Side-chain changes in a minibinder against a PBDC1 homolog

Target, a Protein PBDC1 homolog from Pezizomycotina (possibly one domain of it): MDPLESMSTGGPLPKNFDAENASNMEDMEKQFAVKVVQHMATYWAILEKVKGSSLRLTKIDDEIYEHLKEAFPEFDPAATIDEDEMKSKTGKERWRAFMMKYEKTVDDFNFGTMVRNNAKAEYEQDSTIFVPRMQFYAVEIARNRNGLNDWIYEKAQEEKNKSN

Starting binder, 74 residues: MTKLEWVAEKIKEAYEDGDLDEEEMEEVEEDLYEEAEEIFETMDLKDQFPEETIEELIEKSVSKIIELLKELNQ

This is the structural model for those sequences.
Amino acid sequence: MDPLESMSTGGPLPKNFDAENASNMEDMEKQFAVKVVQHMATYWAILEKVKGSSLRLTKIDDEIYEHLKEAFPEFDPAATIDEDEMKSKTGKERWRAFMMKYEKTVDDFNFGTMVRNNAKAEYEQDSTIFVPRMQFYAVEIARNRNGLNDWIYEKAQEEKNKSN
Amino acid sequence: MTKLEWVAEKIKEAYEDGDLDEEEMEEVEEDLYEEAEEIFETMDLKDQFPEETIEELIEKSVSKIIELLKELNQ
């Protein structure tokens, strides 16, 4: 009954919040929403432009993917993410431990974003989960390397051809 | 194509009472461009795409979000 307070990640903004900007609390909420929405929209646009299997998301994708397989040997990139398990006390602790290894090496490791709950879904309200970017990187690198996002590119190409 | 209508509503919800006036729409558009440029810096994407392609992707994503916000503003 404590999931709201036990968010495993701080959003990217509170870490650097200071008093000079306190009068702009509403503006901080607007910027946060803009940042999350634009990150998701930009990533989708990229996946429509190139196959995910040919895409790098960080300079250290290999390290992140090997770490994911080690820390979450049960993770199946083709399966639907169980949000209740992921947001459970144990799930949050495991993901927090995972992402904190990157605090000093990935600049946006704890920024907020959205991940689709399965690789066959589009970004829709009932299929998206708000997560830290480090978790997004882990999941999406795995999906991309297993070719699970390539259909997005193929669908975009098919739509382009139909306008012919 | 992605159905982004609900994500545009997330932006609208951050503005009390839901409707964005012209000044607020311009502010959002500027913030969207700025964030899109930042994303390409932080996701290690600049070396993977020609600069012209990056500009096209940014314009596409910003324009789509702005279009959806305009549709929701009534």

The site centers on the target helix running from about Glu29 to Lys49, flanked by the Leu55 to Lys59 loop and residues between Met114 and Tyr137. The binder meets it with three helices and the loop joining the second and third. All structures and outcomes here come from computer predictions, with nothing measured at the bench. Each design is made from the baseline, the best so far, and replaces it only by ranking higher.

1. I39T ranks higher and becomes the baseline. In the binder's second helix, Ile39 lies against target Gln38, His39 and Thr42, and threonine keeps the latter two contacts. A smaller, still branched side chain with a hydroxyl may suit this polar patch better.

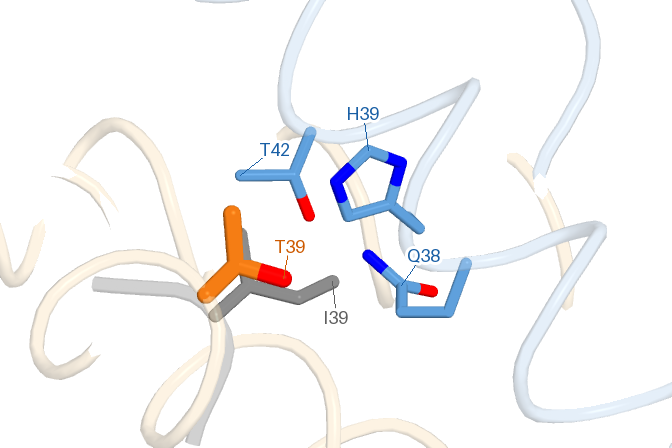
I39T beside target Gln38, His39 and Thr42, with the old side chain gray, the new one orange and target residues blue. In every panel, a dashed line is a polar contact in that particular model; the description keeps to bonds found in a majority of the models.

2. I65V leaves the ranking about level, so Ile65 stays. In the third helix, valine still reaches target Val37 but loses Ala41, a contact that apparently counts for little.

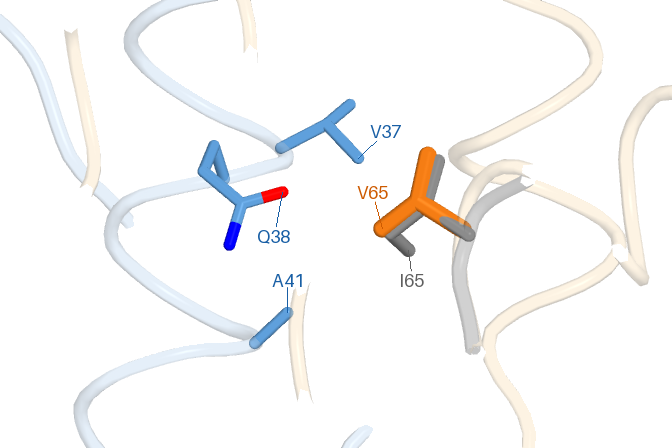
I65V with target Val37, Gln38 and Ala41.

3. S61H makes no real difference. This third-helix position trades a hydrogen bond to target Gln38 for one to Thr42, while staying against Ala41. The binder also shifts, and the gains and losses along its first helix may cancel.

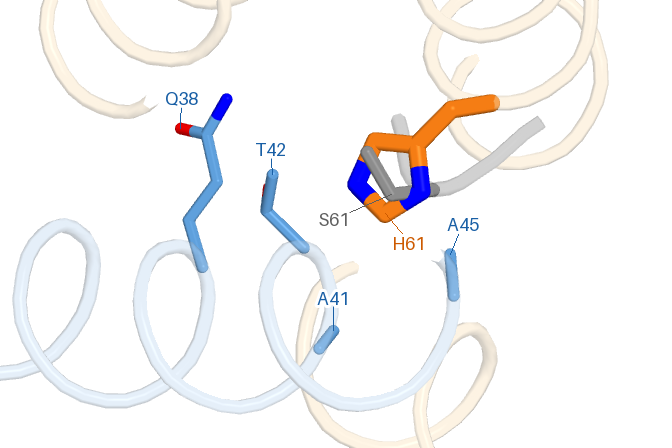
S61H among target Gln38, Ala41, Thr42 and Ala45.

4. T39S+V62T is expected to hurt. Serine only grazes target His39 and Thr42, while binder Thr62 gains a hydrogen bond to target Gln38. Position 39 may need threonine's methyl group for packing, though either change could be responsible.

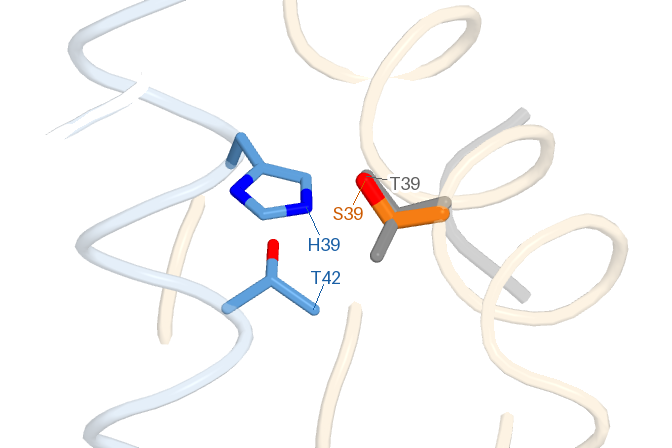
T39S facing target His39 and Thr42.

5. W6N+V7I ranks about even with the baseline. In the first helix, replacing Trp6 gives up broad contact with target Met114, Tyr123 to Gln125 and Thr128, including a hydrogen bond to the Tyr123 backbone. Binder Ile7 newly reaches target Met114 and Tyr123, which may compensate.

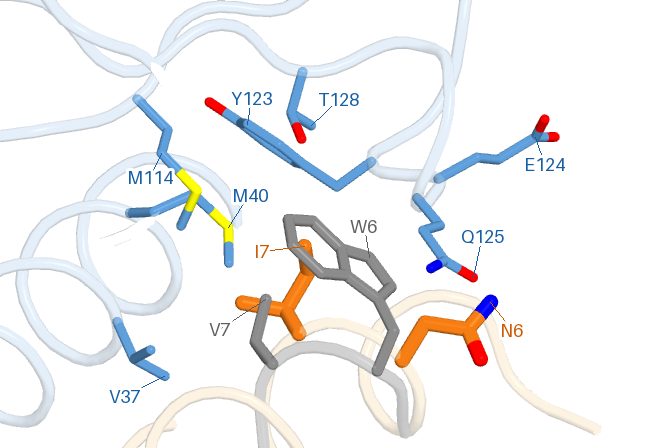
W6N+V7I with target Val37, Met40, Met114, Tyr123 to Gln125 and Thr128.

6. Y15Q+E35Q ranks lower. Glu35, in the binder's second helix, forms salt bridges with target Lys35 and Arg133, and neutral glutamine loses both. Binder position 15 also largely lets go of target Lys30, so the missing charge is only one possible cause.

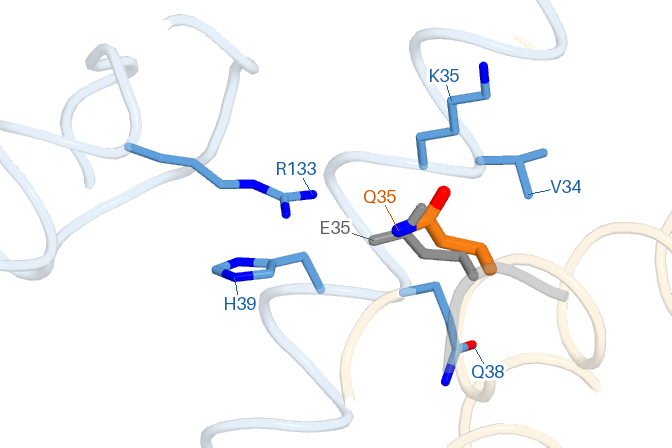
E35Q near target Lys35, Gln38, His39 and Arg133.

7. I11A drops below the baseline. Ile11 in the first helix covers target Ala33, Val34 and Val37, whereas alanine reaches only Val34. This hydrophobic patch seems to need more than a methyl group.

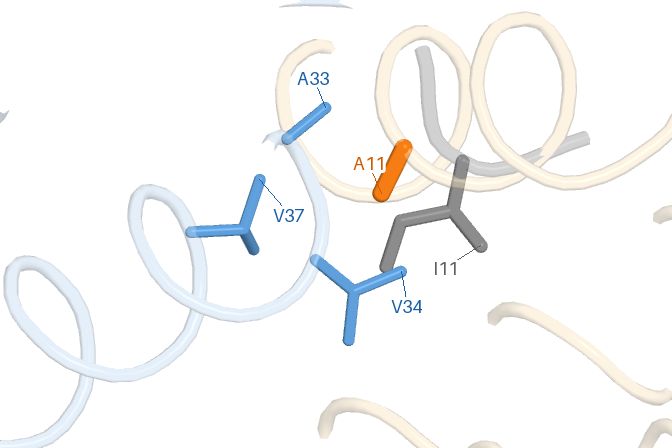
I11A over target Ala33, Val34 and Val37.

8. With E35Y, the design ranks lower. Tyrosine rests on target Val34, Lys35 and Gln38 but cannot make the salt bridges to Lys35 and Arg133. As a lone change, it suggests that aromatic bulk is no substitute for negative charge here.

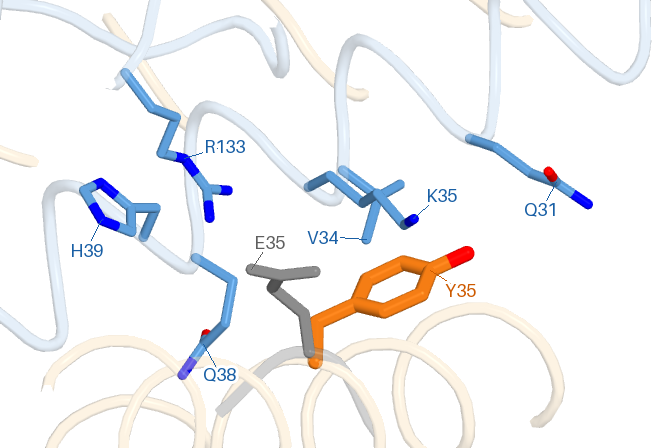
E35Y alongside target Val34, Lys35, Gln38 and Arg133.

9. E35K+M43E is expected to hurt. Lysine replaces the bridging acid with a positive charge beside target Lys35. In the binder's loop, Glu43 picks up target Arg133 and hydrogen bonds to His39 and Tyr137, but loses methionine's packing against target Leu57 and Phe136. The new polar contacts apparently do not cover the combined cost.

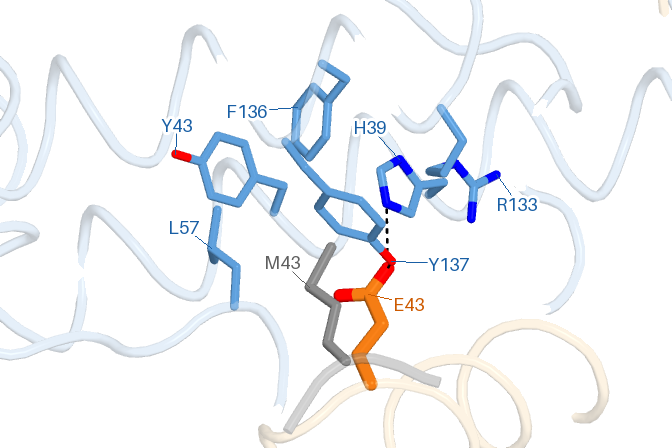
M43E amid target His39, Leu57, Arg133, Phe136 and Tyr137.

10. W6S+F49M ranks far lower. Serine swaps tryptophan's broad contacts for a hydrogen bond to the target Gln125 backbone. Binder loop residue Phe49 sits on target Ile46, Val50 and Leu55, while methionine merely brushes Val50. Losing both aromatic rings, with no Ile7 on the binder to fill in, plausibly explains the large drop.

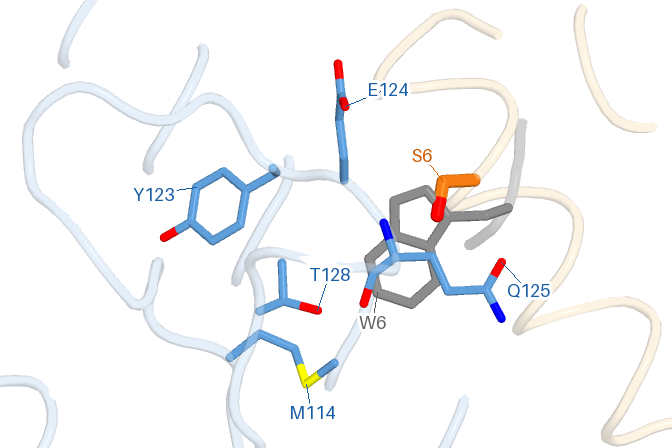
W6S with target Met114, Tyr123 to Gln125 and Thr128.

11. F49L+I65L lowers the ranking. Binder Leu49 holds target Val50 but loses Ile46 and Leu55, whereas binder Leu65 retains target Val37 and Ala41. That points toward the missing ring, without isolating it.

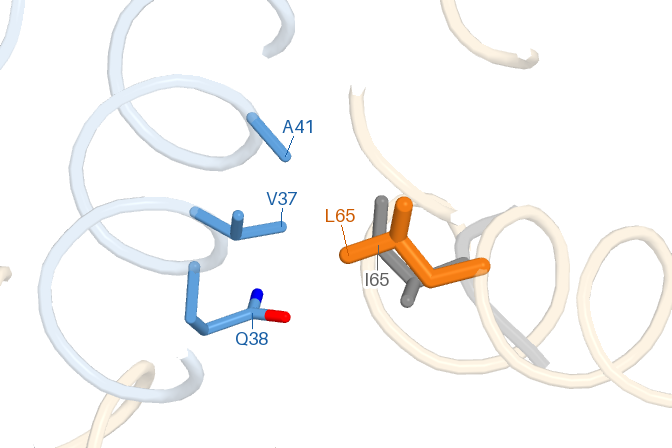
I65L next to target Val37, Gln38 and Ala41.

12. M1W+L32S comes out about the same. At the binder's N-terminus, tryptophan turns glancing contacts into packing against target Ala41, Trp44, Ala45 and Glu48, with a hydrogen bond to the last. Serine in the second helix loses leucine's contact with target Val34, possibly offsetting that gain.

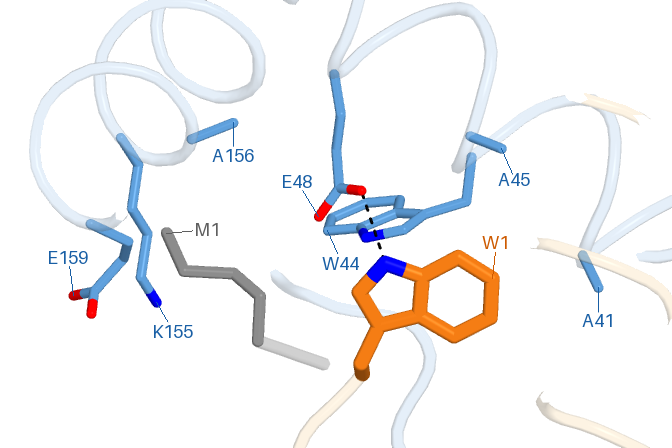
M1W by target Ala41, Trp44, Ala45 and Glu48.

13. Y15S+E35D is expected to hurt a great deal. Serine loses touch with target Lys30, and the shorter aspartate pairs with target Lys35 but no longer Arg133. Reach may matter as well as charge, although the two changes cannot be separated.

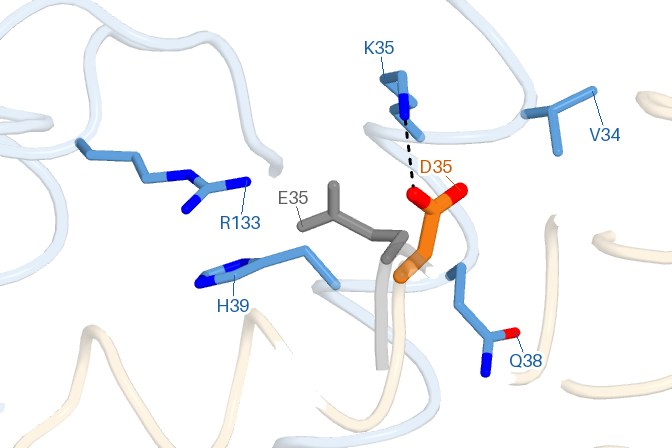
E35D with target Lys35, Gln38, His39 and Arg133.

14. M1Y+L4F is expected to help, and both changes carry forward. In the first helix, Leu4 meets only target Met40, while phenylalanine adds Ala41 and Trp44. Binder Tyr1 has no stable target contact, so wider hydrophobic coverage at position 4 is the likelier, though unproven, explanation.

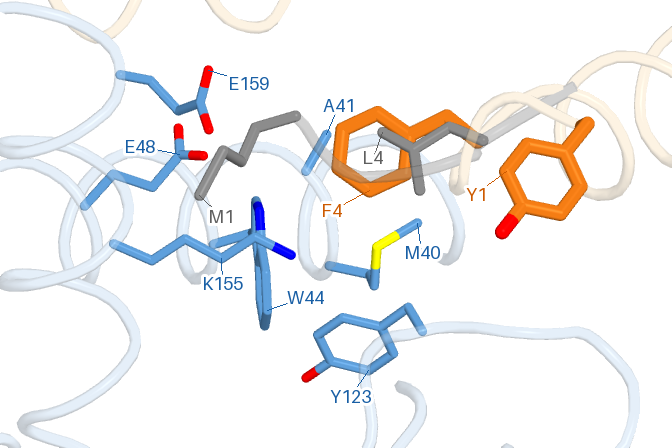
M1Y+L4F with target residues including Met40, Ala41, Trp44 and Glu48.

15. K10F+D31M ranks higher, giving a new baseline. Both charged originals only skim the target. Phenylalanine in the first helix now lies against target Phe32, Ala33 and Phe130, and methionine in the second against target Gln31 and Val34. Either or both may help by burying more surface.

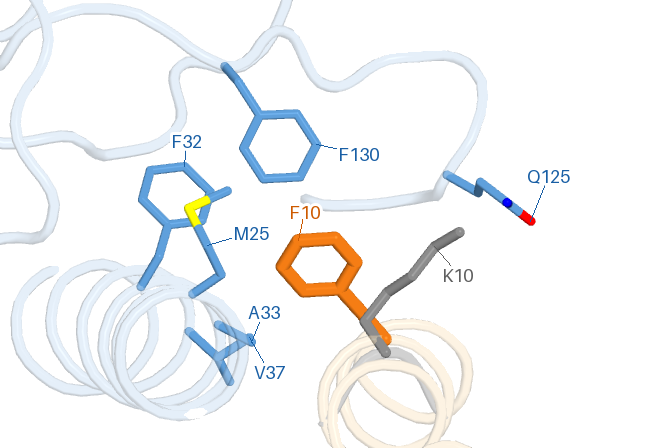
K10F near target Phe32, Ala33, Gln125 and Phe130.

16. K3L+A36G ranks below that baseline. Near the N-terminus, leucine keeps lysine's contact with target Glu122 and adds Trp44 and Tyr123. Glycine, however, loses most of alanine's contact with target Gln38 and may loosen the binder's second helix, perhaps outweighing the extra packing.

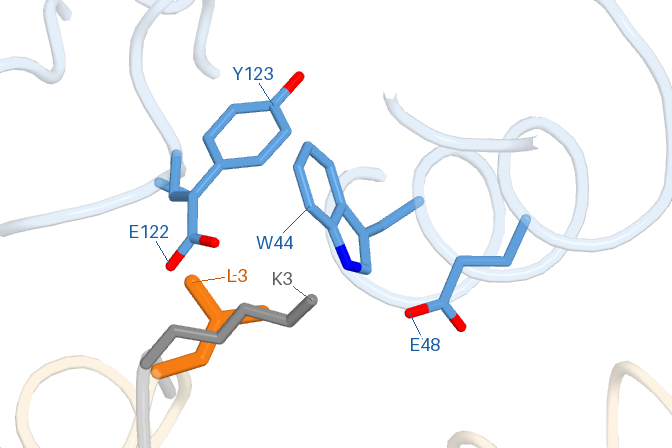
K3L among target Trp44, Glu48, Glu122 and Tyr123.

17. With I11F+D44E, the design ranks far lower. Binder loop residue Asp44 has a salt bridge to target Arg56 and a backbone-to-backbone hydrogen bond with target Leu57, and glutamate loses both. Phenylalanine keeps isoleucine's partners, but binder Trp6, Val7 and Phe10 each lose a contact. A disturbed loop, a crowded first helix or both could be at fault.

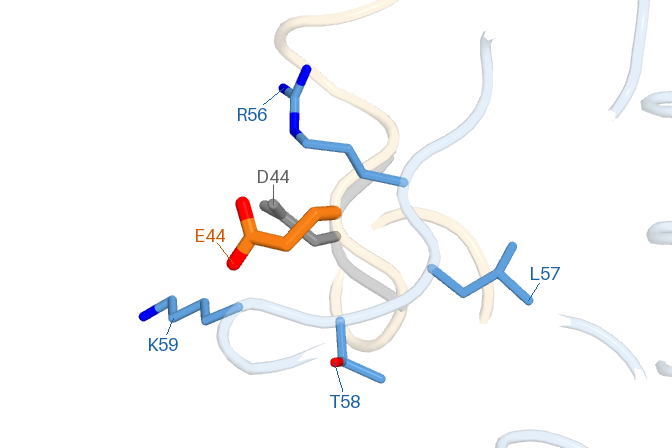
D44E along target Arg56, Leu57, Thr58 and Lys59.

The best overall is design 15, which carries M1Y+L4F+K10F+D31M+I39T, ranks far higher than the start and has a confidently predicted interface.

Final sequence: YTKFEWVAEFIKEAYEDGDLDEEEMEEVEEMLYEEAEETFETMDLKDQFPEETIEELIEKSVSKIIELLKELNQ

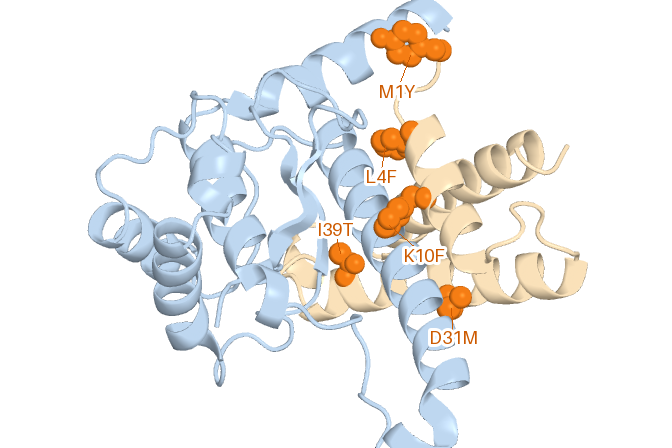
The final complex, with the target pale blue, the binder pale orange and side chains that differ from the start as orange spheres.

For this target, the predictions favor a broad hydrophobic face on the binder's first helix: isoleucine at 11 over target Ala33, Val34 and Val37, with phenylalanines at 4 and 10 extending toward target Trp44 and Phe130. Those rings, like methionine at 31, are supported only as parts of paired changes. Binder Trp6 covers much surface, though asparagine is tolerated there alongside isoleucine at 7.

On the second helix, they favor glutamate at 35, reaching target Lys35 and Arg133, and threonine at 39 against target His39 and Thr42. The preferred binder loop keeps Met43 and Phe49 on their hydrophobic patches and Asp44 beside target Arg56. The third helix has some slack, accepting histidine at 61 or valine at 65.

The clearest changes to avoid are shrinking binder Ile11 to alanine and replacing binder Glu35. Paired changes also argue, less directly, against removing the rings at binder positions 15 and 49, and against phenylalanine at 11, glycine at 36, serine at 39 or glutamate at 43 or 44.